# Designing an antibody Fv against a phage head-tail joining protein

Target, the phage head-tail joining protein from Rhodobacterales: MRIAARDRKIILLQAVTEENEAGEVIPASWEIYARPWAAYQPVSDGERLRAAAVEQKADARFQVLWMPRLAAVNGAFRLRFDGGDWRITGVKEIGFREGLEITAWRLGKGAS

Starting Fv, with heavy (HC) and light (LC) chains each numbered sequentially: VH: QVQLQESGPGLVKPSQTLSLTCSFSGFSDSDGNAEWGWIRQPSGKGLEWLAYIRTDGIAYYNPSLKSRLTISKDTSKNQVSLKITSVTAADTAVYFCARDEDDIFGYWGQGTLVTVSS VL: DIQMTQSTSSLSASVGDRVTITCRASQRIDDFLAWYQQKPGKAVKLLIYYAKKRASGVPSRFSGSGSGTDYTLTISSLQQEDFATYFCQQQDDTSYTFGQGTKLEIK

The predicted pose of the binder on its target:
């Protein structure tokens, strides 16, 4: 698929934290933060290999329109898409407040 | 602040096309998840979602009514319009426009009554 | 389509009462549910979204709860201005449906 229009819905999840038995603040559950339309772009095999060479994970990028609420999203959030949960490794702005690009990898996938 | 105002014909005869317009103010098209929709309420009955249109112009319709509905947006006029073809008495209702963000209808107009009667 | 059922069409209560309004979905909706308040001659008002989150400016006496298919709206201490009709709505992606409404009347 060529770079698609923003025709996919994603779910952004914010952690609801609590303290574990060791006194650490950890995520206990996840609440829906936003449900934006996104352009879904799987990372190419070459790009995945280059990311792995520097010990980074990237399975896909999600492009959404810029909003103040979405600009607050970072690696402490989770993403749900295509029947699975995804870890966010980066969020960068596209243009001047035109869009956001979310880089993520799918939980449960082996090392790739 | 977002403000919404519906405009409609009041009375429409059966088999004609019902045309509704919603004027918006206080928002920006750069609001990435914003969509504009239409919901109706027949007298003494519940609410029925009809359609919404995204900031990029992509439209979605209630499947049970899709063949009769057309939603369109005129960004230069800050207006969204709905047409319902081949109306019957079952289309008599109060028609609301609403602004949808993240599937949440956070802002609604006051509604406009449309009566379909011969 | 996901059908939303509010089994009680009207409910009588007095100022100060605790009121619970229920809504059932025909299938799991994973907290994708909103509650609205409607008064005659006024715009519909969003109260609760994503099952449990209060919309901006909504008094703290309003709360949402539930999961899966069964959801509730609770008003902890009813005020004069709360007499209205309340609708639930499922927030699935592209095919929204509403409950039939529950009218809250003065006892």
């Amino acid at each position: 698929m060529r770079i698609a229009a923003r025709d996919r819905k994603i779910i952004l999840l914010q952690a609801v934290t609590e303290e574990n038995e060791a006194g650490e603040v950890i995520p206990a559950s996840w609440e829906i933060y936003a449900r934006p339309w996104a352009a879904y772009q799987p990372v190419s095999d070459g790009e995945r290999l280059r990311a792995a060479a520097v010990e980074q994970k990237a399975d896909a990028r999600f492009q959404v329109l810029w909003m103040p609420r979405l600009a607050a999203v970072n690696g402490a959030f989770r993403l749900r898409f295509d029947g699975g949960d995804w870890r966010i490794t980066g969020v960068k702005e596209i243009g001047f407040r035109e869009g956001l690009e979310i880089t993520a990898w799918r939980l449960g996938k082996g090392a790739s | 602040q977002v403000q919404l105002q519906e405009s409609g014909p009041g009375l429409v005869k059966p088999s004609q096309t019902l045309s509704l317009t919603c004027s918006f103010s206080g928002f920006s098209d750069s609001d990435g998840n914003a969509e504009w929709g239409w919901i109706r309420q027949p007298s003494g009955k519940g609410l029925e979602w009809l359609a919404y249109i995204r900031t990029d112009g992509i439209a979605y319709y209630n499947p049970s009514l899709k063949s009769r509905l057309t939603i369109s947006k005129d960004t230069s006029k800050n207006q969204v319009s709905l047409k319902i073809t081949s109306v019957t008495a079952a289309d008599t209702a109060v028609y609301f426009c609403a602004r949808d963000e993240d599937d949440i209808f956070g802002y609604w107009g006051q509604g406009t009554l449309v009566t379909v009667s011969s | 389509d996901i059908q939303m059922t509010q089994s009680t069409s009207s409910l009588s209560a007095s100022v100060g009462d605790r009121v619970t309004i229920t809504c059932r979905a025909s299938q799991r909706i994973d907290d994708f549910l909103a509650w609205y308040q409607q008064k005659p001659g006024k715009a519909v008002k969003l109260l609760i979204y994503y099952a449990k989150k209060r919309a901006s400016g909504v008094p703290s006496r309003f709360s949402g709860s539930g999961s899966g298919t069964d959801y509730t709206l609770t008003i902890s201490s009813l005020q004069q201005e709360d007499f209205a009709t309340y609708f639930c709505q499922q927030q699935d992606d592209t095919s929204y449906t509403f409950g039939q409404g529950t009218k809250l009347e003065i006892k």

All structures and effects on binding here are a prediction model's plausible guesses, not measurements.

## Variant 1

Problem: What happens with LC Asp31 to Gly and LC Phe32 to Leu, both in CDR-L1?

Solution: The variant ranks better and becomes the baseline. LC Leu32 keeps the ring's packing against target Ile32 and Arg35, though not Ile11, while LC Gly31 only grazes target Ile32. HC Asp102 also loses contacts, so the interface does not readily explain the gain.

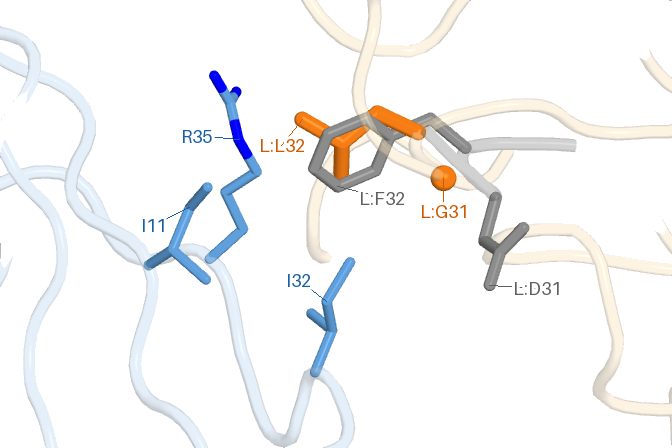
LC Phe32 to Leu and Asp31 to Gly, old side chains gray and new orange, with target Ile11, Ile32 and Arg35 in blue. In every panel, a dashed line is a polar contact in that particular model; a bond that most other predictions lack is treated as absent in the text.

## Variant 2

Problem: How do HC Asn33 to Val (CDR-H1) and LC Asp92 to Trp (CDR-L3) fare?

Solution: They come out ahead in the prediction, and both are kept. HC Val33 still packs against target Met67 but leaves Pro36. LC Trp92 gives up a salt bridge to target Arg35 while preserving the backbone hydrogen bond. No new contact accounts for the improvement.

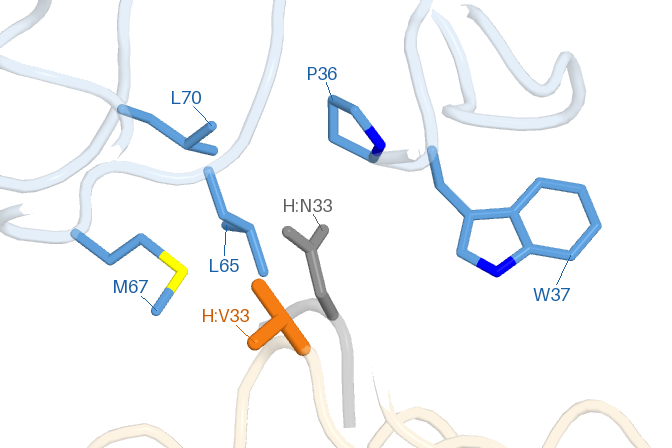
HC Asn33 to Val, with target Pro36, Trp37 and Met67.

## Variant 3

Problem: What follows from HC Arg54 to Tyr (CDR-H2) and HC Glu101 to Gln (CDR-H3)?

Solution: The variant ranks far worse, with no reliable pose. In the baseline, HC Arg54 hydrogen-bonds to the backbone of target Arg6 and lies against Trp37, while HC Glu101 forms a salt bridge with target Arg69. Disturbing either site could be responsible.

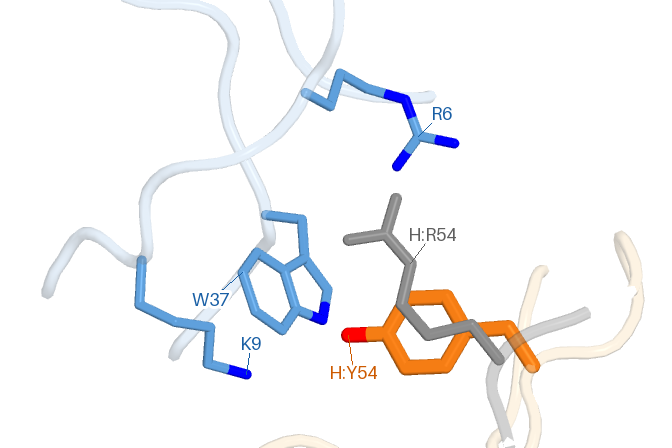
HC Arg54 to Tyr, laid onto the baseline pose, with target Arg6, Lys9 and Trp37.

## Variant 4

Problem: Do HC Glu35 to Ile (CDR-H1) and HC Asp102 to Gln (CDR-H3) help or hurt?

Solution: Together they are expected to hurt. Isoleucine's side chain cannot make the glutamate's hydrogen bond to target Trp37. HC Gln102 only brushes target Ala34 and Arg35, where aspartate packs, and the salt bridges from HC positions 101 and 102 to target Arg69 disappear.

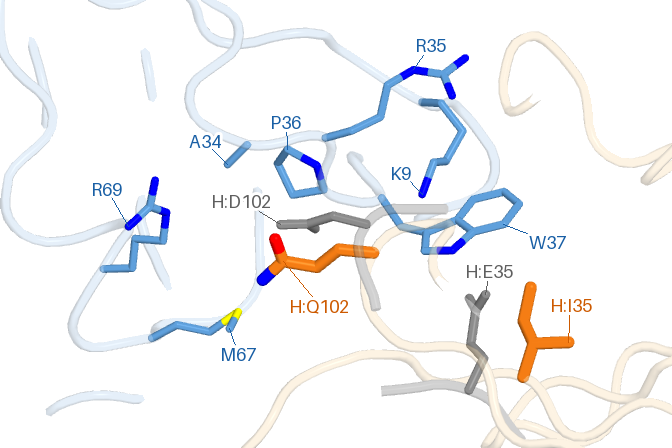
HC Asp102 to Gln and Glu35 to Ile, with target Ala34, Arg35, Trp37 and Arg69.

## Variant 5

Problem: What about HC Gly32 to Trp (CDR-H1), HC Asp103 to Thr (CDR-H3) and LC Thr94 to Tyr (CDR-L3)?

Solution: The trio comes out far behind, and the model cannot place it confidently. Threonine lacks the charge that pairs HC Asp103 with target Lys9 and Arg35. The new rings may also crowd the site, particularly where LC Thr94 rests against target Trp37.

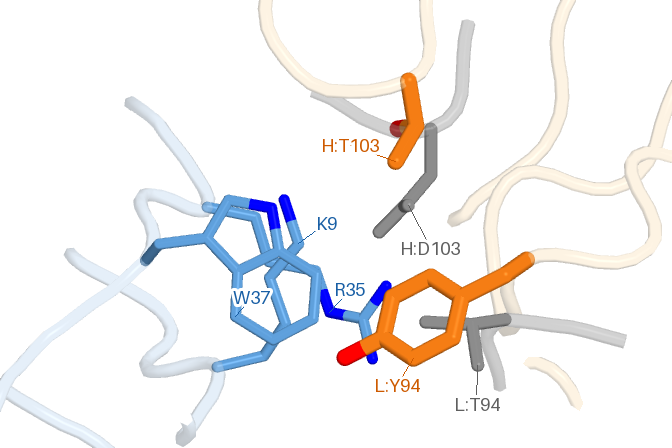
LC Thr94 to Tyr and HC Asp103 to Thr, with target Lys9, Arg35 and Trp37.

## Variant 6

Problem: Where do HC Tyr52 to Asp and Arg54 to Leu (CDR-H2), plus HC Asp102 to Glu, leave the design?

Solution: It ranks far worse and has no dependable pose. The CDR-H2 edits replace large side chains beside target Trp37, plausibly stripping its cover. HC Glu102 keeps the charge that pairs with target Arg69, but its extra length may fit poorly.

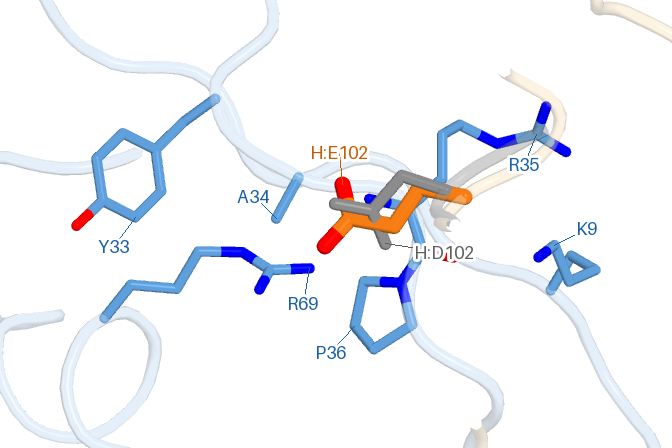
HC Asp102 to Glu, laid onto the baseline pose, with target Ala34, Arg35 and Arg69.

## Variant 7

Problem: What comes of shortening two CDR-H3 residues, HC Glu101 to Asp and HC Asp103 to Gly?

Solution: This is expected to reduce affinity. HC Asp101 no longer reaches target Arg69, and glycine has no side chain to offer target Lys9 and Arg35. HC Asp102 also loses its salt bridge and HC Glu35 its hydrogen bond, suggesting wider loosening.

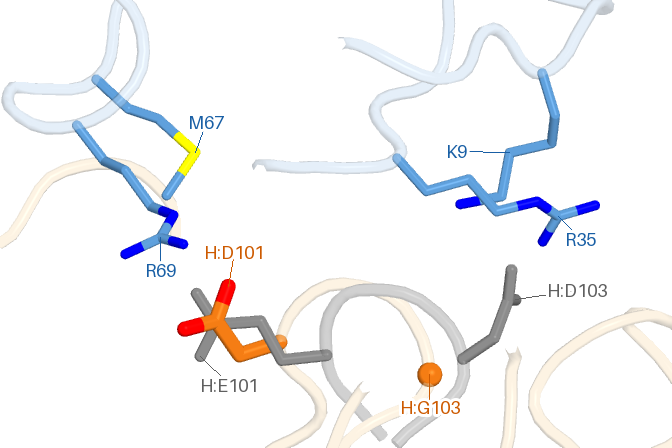
HC Glu101 to Asp and Asp103 to Gly, with target Lys9, Arg35 and Arg69.

## Variant 8

Problem: How does the baseline respond to HC Glu101 to Arg with LC Tyr50 to Gly (CDR-L2)?

Solution: The variant falls far behind in the prediction, its pose uncertain. The charge reversal probably turns attraction to target Arg69 into repulsion, while glycine removes the ring that packs against target Ile32.

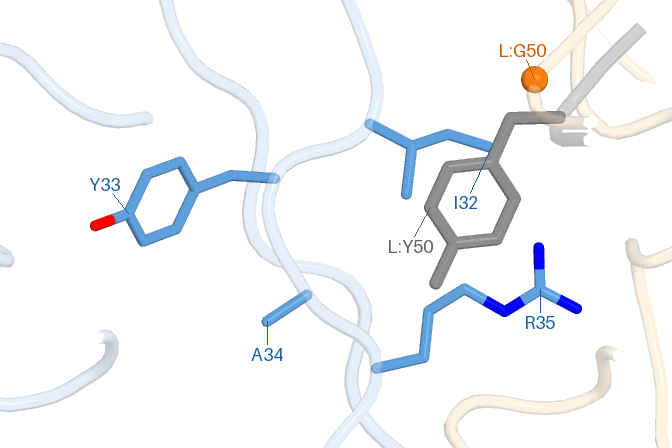
LC Tyr50 to Gly, with target Ile32 through Arg35.

## Variant 9

Problem: What if HC Val33 to Asp accompanies HC Asp102 to Gln?

Solution: The pair is expected to enhance affinity and joins the baseline. HC Asp33 trades packing on target Met67 for a salt bridge with Arg6, packing on Trp37 and a hydrogen bond to its backbone. HC Gln102 stays against target Ala34 and Arg35 and bonds to the latter's backbone.

The bridges to target Arg69 vanish, as in Variant 4, so they seem dispensable. The same glutamine edit fares differently with a different partner.

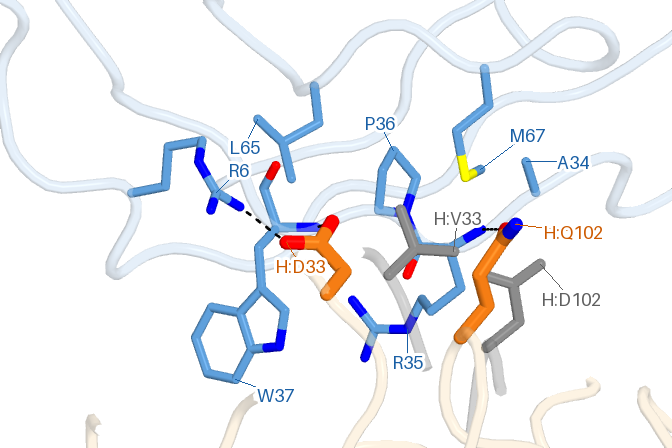
HC Asp102 to Gln and Val33 to Asp, with target Arg6, Ala34, Arg35 and Trp37.

## Variant 10

Problem: How do HC Asp31 to Ile (CDR-H1), HC Gln102 to Glu and HC Asp103 to Gly rank?

Solution: They rank far worse. HC Ile31 loses touch with target Met67, HC Glu102 with target Ala34, and HC Gly103 forfeits the bridges to target Lys9 and Arg35. HC Asp33 also releases target Arg6 and Trp37, so the cost probably spans both loops.

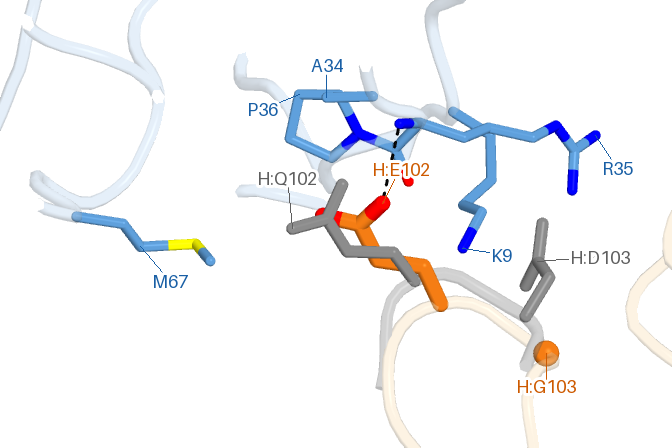
HC Gln102 to Glu and Asp103 to Gly, with target Lys9, Ala34 and Arg35.

## Variant 11

Problem: What is the effect of LC Tyr50 to Asn with LC Asp93 to Arg (CDR-L3)?

Solution: A large drop in affinity is predicted. LC Asn50 reaches target Ile32 but, unlike tyrosine, misses Arg35. LC position 93 has no stable contact either way, although added positive charge may be unwelcome near this basic surface.

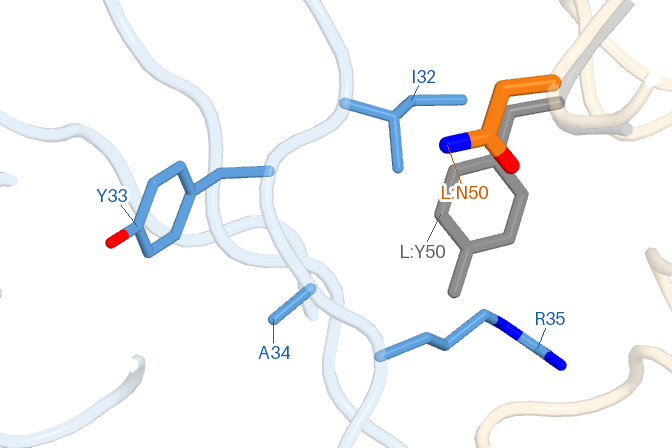
LC Tyr50 to Asn, with target Ile32 through Arg35.

## Variant 12

Problem: And HC Tyr60 to Met (CDR-H2) with LC Tyr50 to Arg?

Solution: These are expected to hurt considerably. HC Met60 loses the aromatic packing against target Trp37. LC Arg50 keeps contact with target Ile32 but leaves Arg35 and brings its charge near Arg69, where repulsion is likely.

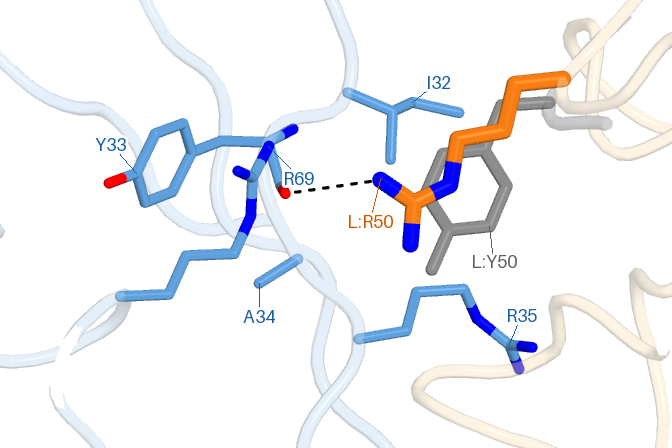
LC Tyr50 to Arg, with target Ile32, Arg35 and Arg69.

## Variant 13

Problem: What if the acid moves one place, through HC Gln102 to Asp and HC Asp103 to Gly?

Solution: The variant comes out behind in the prediction. HC Asp102 regains target Arg69 but lets go of Arg35, and HC Gly103 merely skims target Lys9. A bridge to target Arg69 apparently cannot replace those to Lys9 and Arg35.

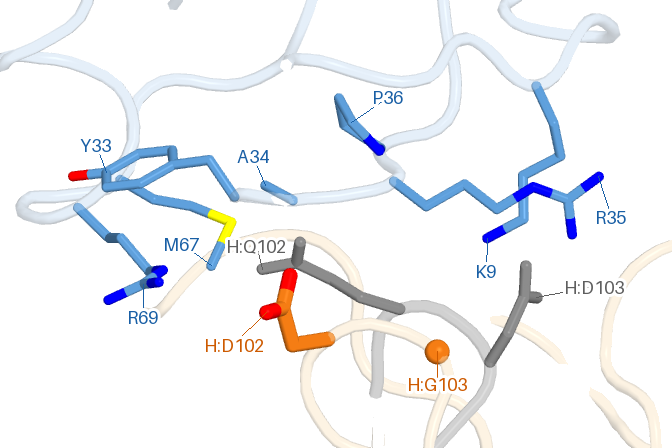
HC Gln102 to Asp and Asp103 to Gly, with target Lys9, Arg35 and Arg69.

## Variant 14

Problem: How do HC Asp29 to Ile (CDR-H1), LC Gln91 to Ser and LC Thr94 to Gln (both CDR-L3) fare?

Solution: They rank better and are carried forward. The backbone of LC Ser91 hydrogen-bonds to target Arg35, which the glutamine only grazes. LC Gln94 eases off target Trp37, HC Asp33 shifts from target Trp37 to Leu65, and HC position 29 makes no lasting contact before or after. No single edit can claim the gain.

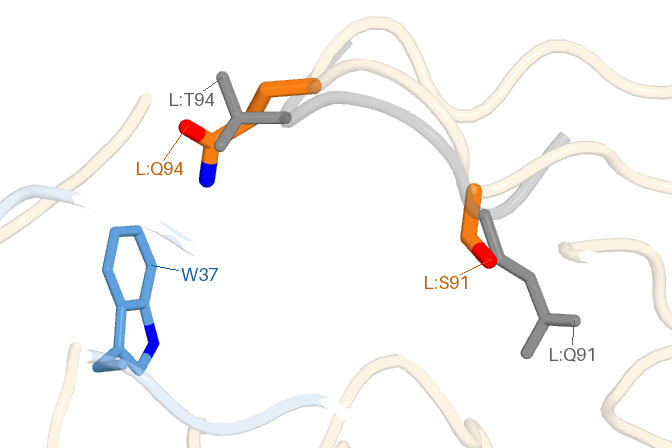
LC Thr94 to Gln and Gln91 to Ser, with target Trp37.

## Variant 15

Problem: What results from HC Asp103 to Tyr and LC Asp30 to Glu (CDR-L1)?

Solution: The pair is expected to reduce affinity sharply. HC Tyr103 packs against target Lys9, Arg35 and Trp37 but cannot form the aspartate's salt bridges. The longer LC Glu30 gains a bridge to target Arg80, seemingly too little to compensate.

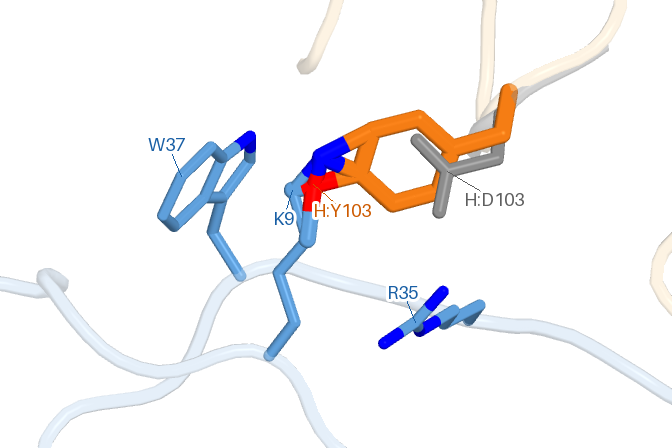
HC Asp103 to Tyr, with target Lys9, Arg35 and Trp37.

## Variant 16

Problem: What happens with HC Arg54 to Lys and LC Trp92 to Phe?

Solution: The variant ranks about level, and the baseline stays. HC Lys54 preserves both the bond to the backbone of target Arg6 and the packing on Trp37. LC Phe92 still holds target Arg35 through its backbone, which may explain the tolerance.

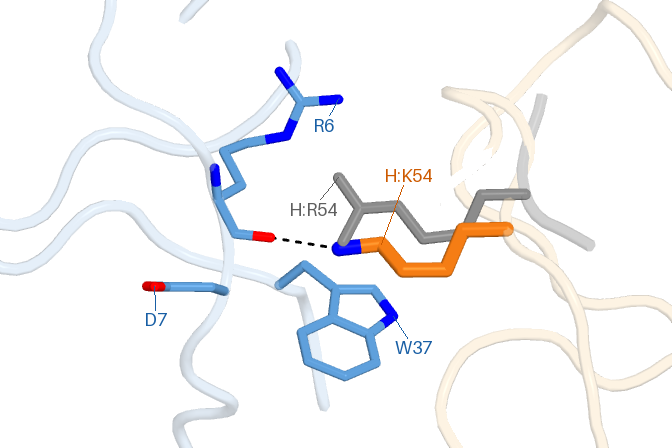
HC Arg54 to Lys, with target Arg6, Asp7 and Trp37.

## Variant 17

Problem: How does HC Asp103 to Gly fare alongside LC Asp30 to Glu?

Solution: The combination ranks worse. LC Glu30 again pairs with target Arg80, while the bridges to target Lys9 and Arg35 go. Variant 15 differs only at HC position 103 and falls further, suggesting that bulk there adds to the cost of losing the charge.

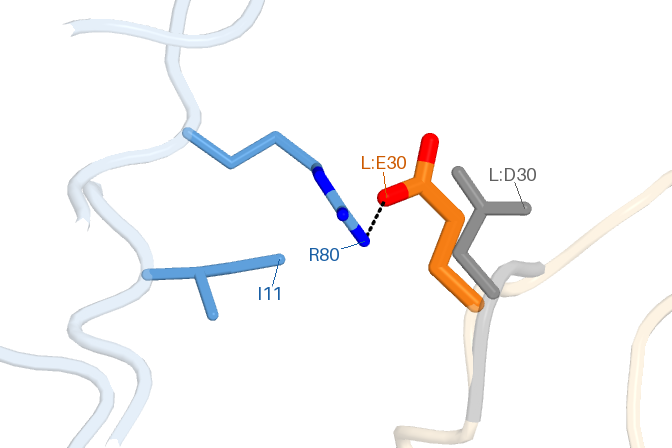
LC Asp30 to Glu, with target Ile11 and Arg80.

## Variant 18

Problem: What follows from HC Tyr52 to His, LC Tyr50 to Thr and LC Tyr96 to Arg (CDR-L3)?

Solution: The prediction puts this variant far behind. HC His52 loses the packing on target Trp37, and LC Thr50 keeps target Ile32 but not Ala34 or Arg35. LC Arg96 makes no stable contact and may be repelled by target Lys9, which the tyrosine brushes.

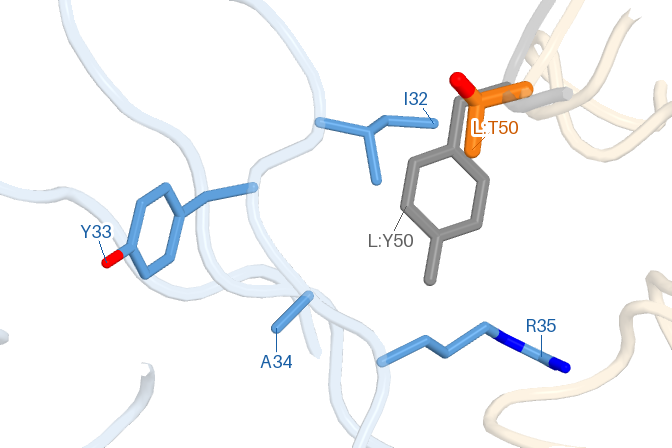
LC Tyr50 to Thr, with target Ile32 through Arg35.

## The resulting design

Variant 14 is the overall best and ranks far better than the start. It carries HC Ile29, Asp33 and Gln102, with LC Gly31, Leu32, Ser91, Trp92 and Gln94, and its interface is predicted with confidence.

Final sequence: VH: QVQLQESGPGLVKPSQTLSLTCSFSGFSISDGDAEWGWIRQPSGKGLEWLAYIRTDGIAYYNPSLKSRLTISKDTSKNQVSLKITSVTAADTAVYFCARDEQDIFGYWGQGTLVTVSS VL: DIQMTQSTSSLSASVGDRVTITCRASQRIDGLLAWYQQKPGKAVKLLIYYAKKRASGVPSRFSGSGSGTDYTLTISSLQQEDFATYFCQQSWDQSYTFGQGTKLEIK

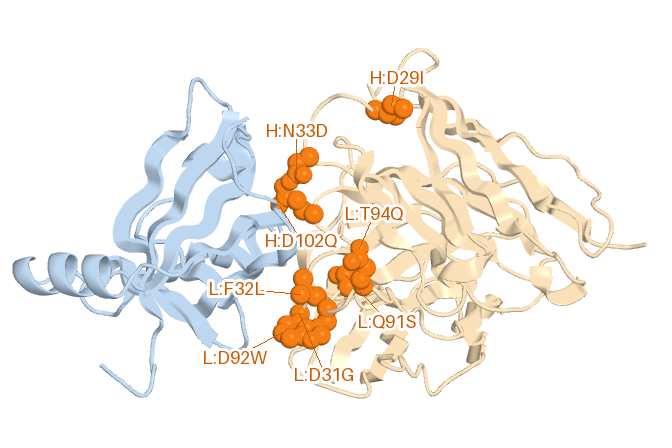
The final complex, target pale blue and binder pale orange, with side chains that differ from the start as orange spheres.

## What this target wants

The predictions favor well-placed acids facing the target's basic residues. HC Asp103 pairs with target Lys9 and Arg35, and every variant replacing it falls behind. HC Asp33 and Asp56 engage target Arg6, whereas bridges to target Arg69 and Arg80 appear optional.

They also favor surrounding target Arg35, with packing from LC Tyr50, LC Leu32 and HC Gln102 and hydrogen bonds from the backbone of LC positions 91 and 92. Around target Trp37, they prefer tyrosines at HC positions 52 and 60, a hydrogen-bonding HC Glu35, and a long, basic arginine or lysine at HC position 54.

Because the edits come in groups, these preferences are inferences. On that footing, avoid neutral or bulky residues at HC position 103, replacing the interface tyrosines, and adding arginines near this already positive surface.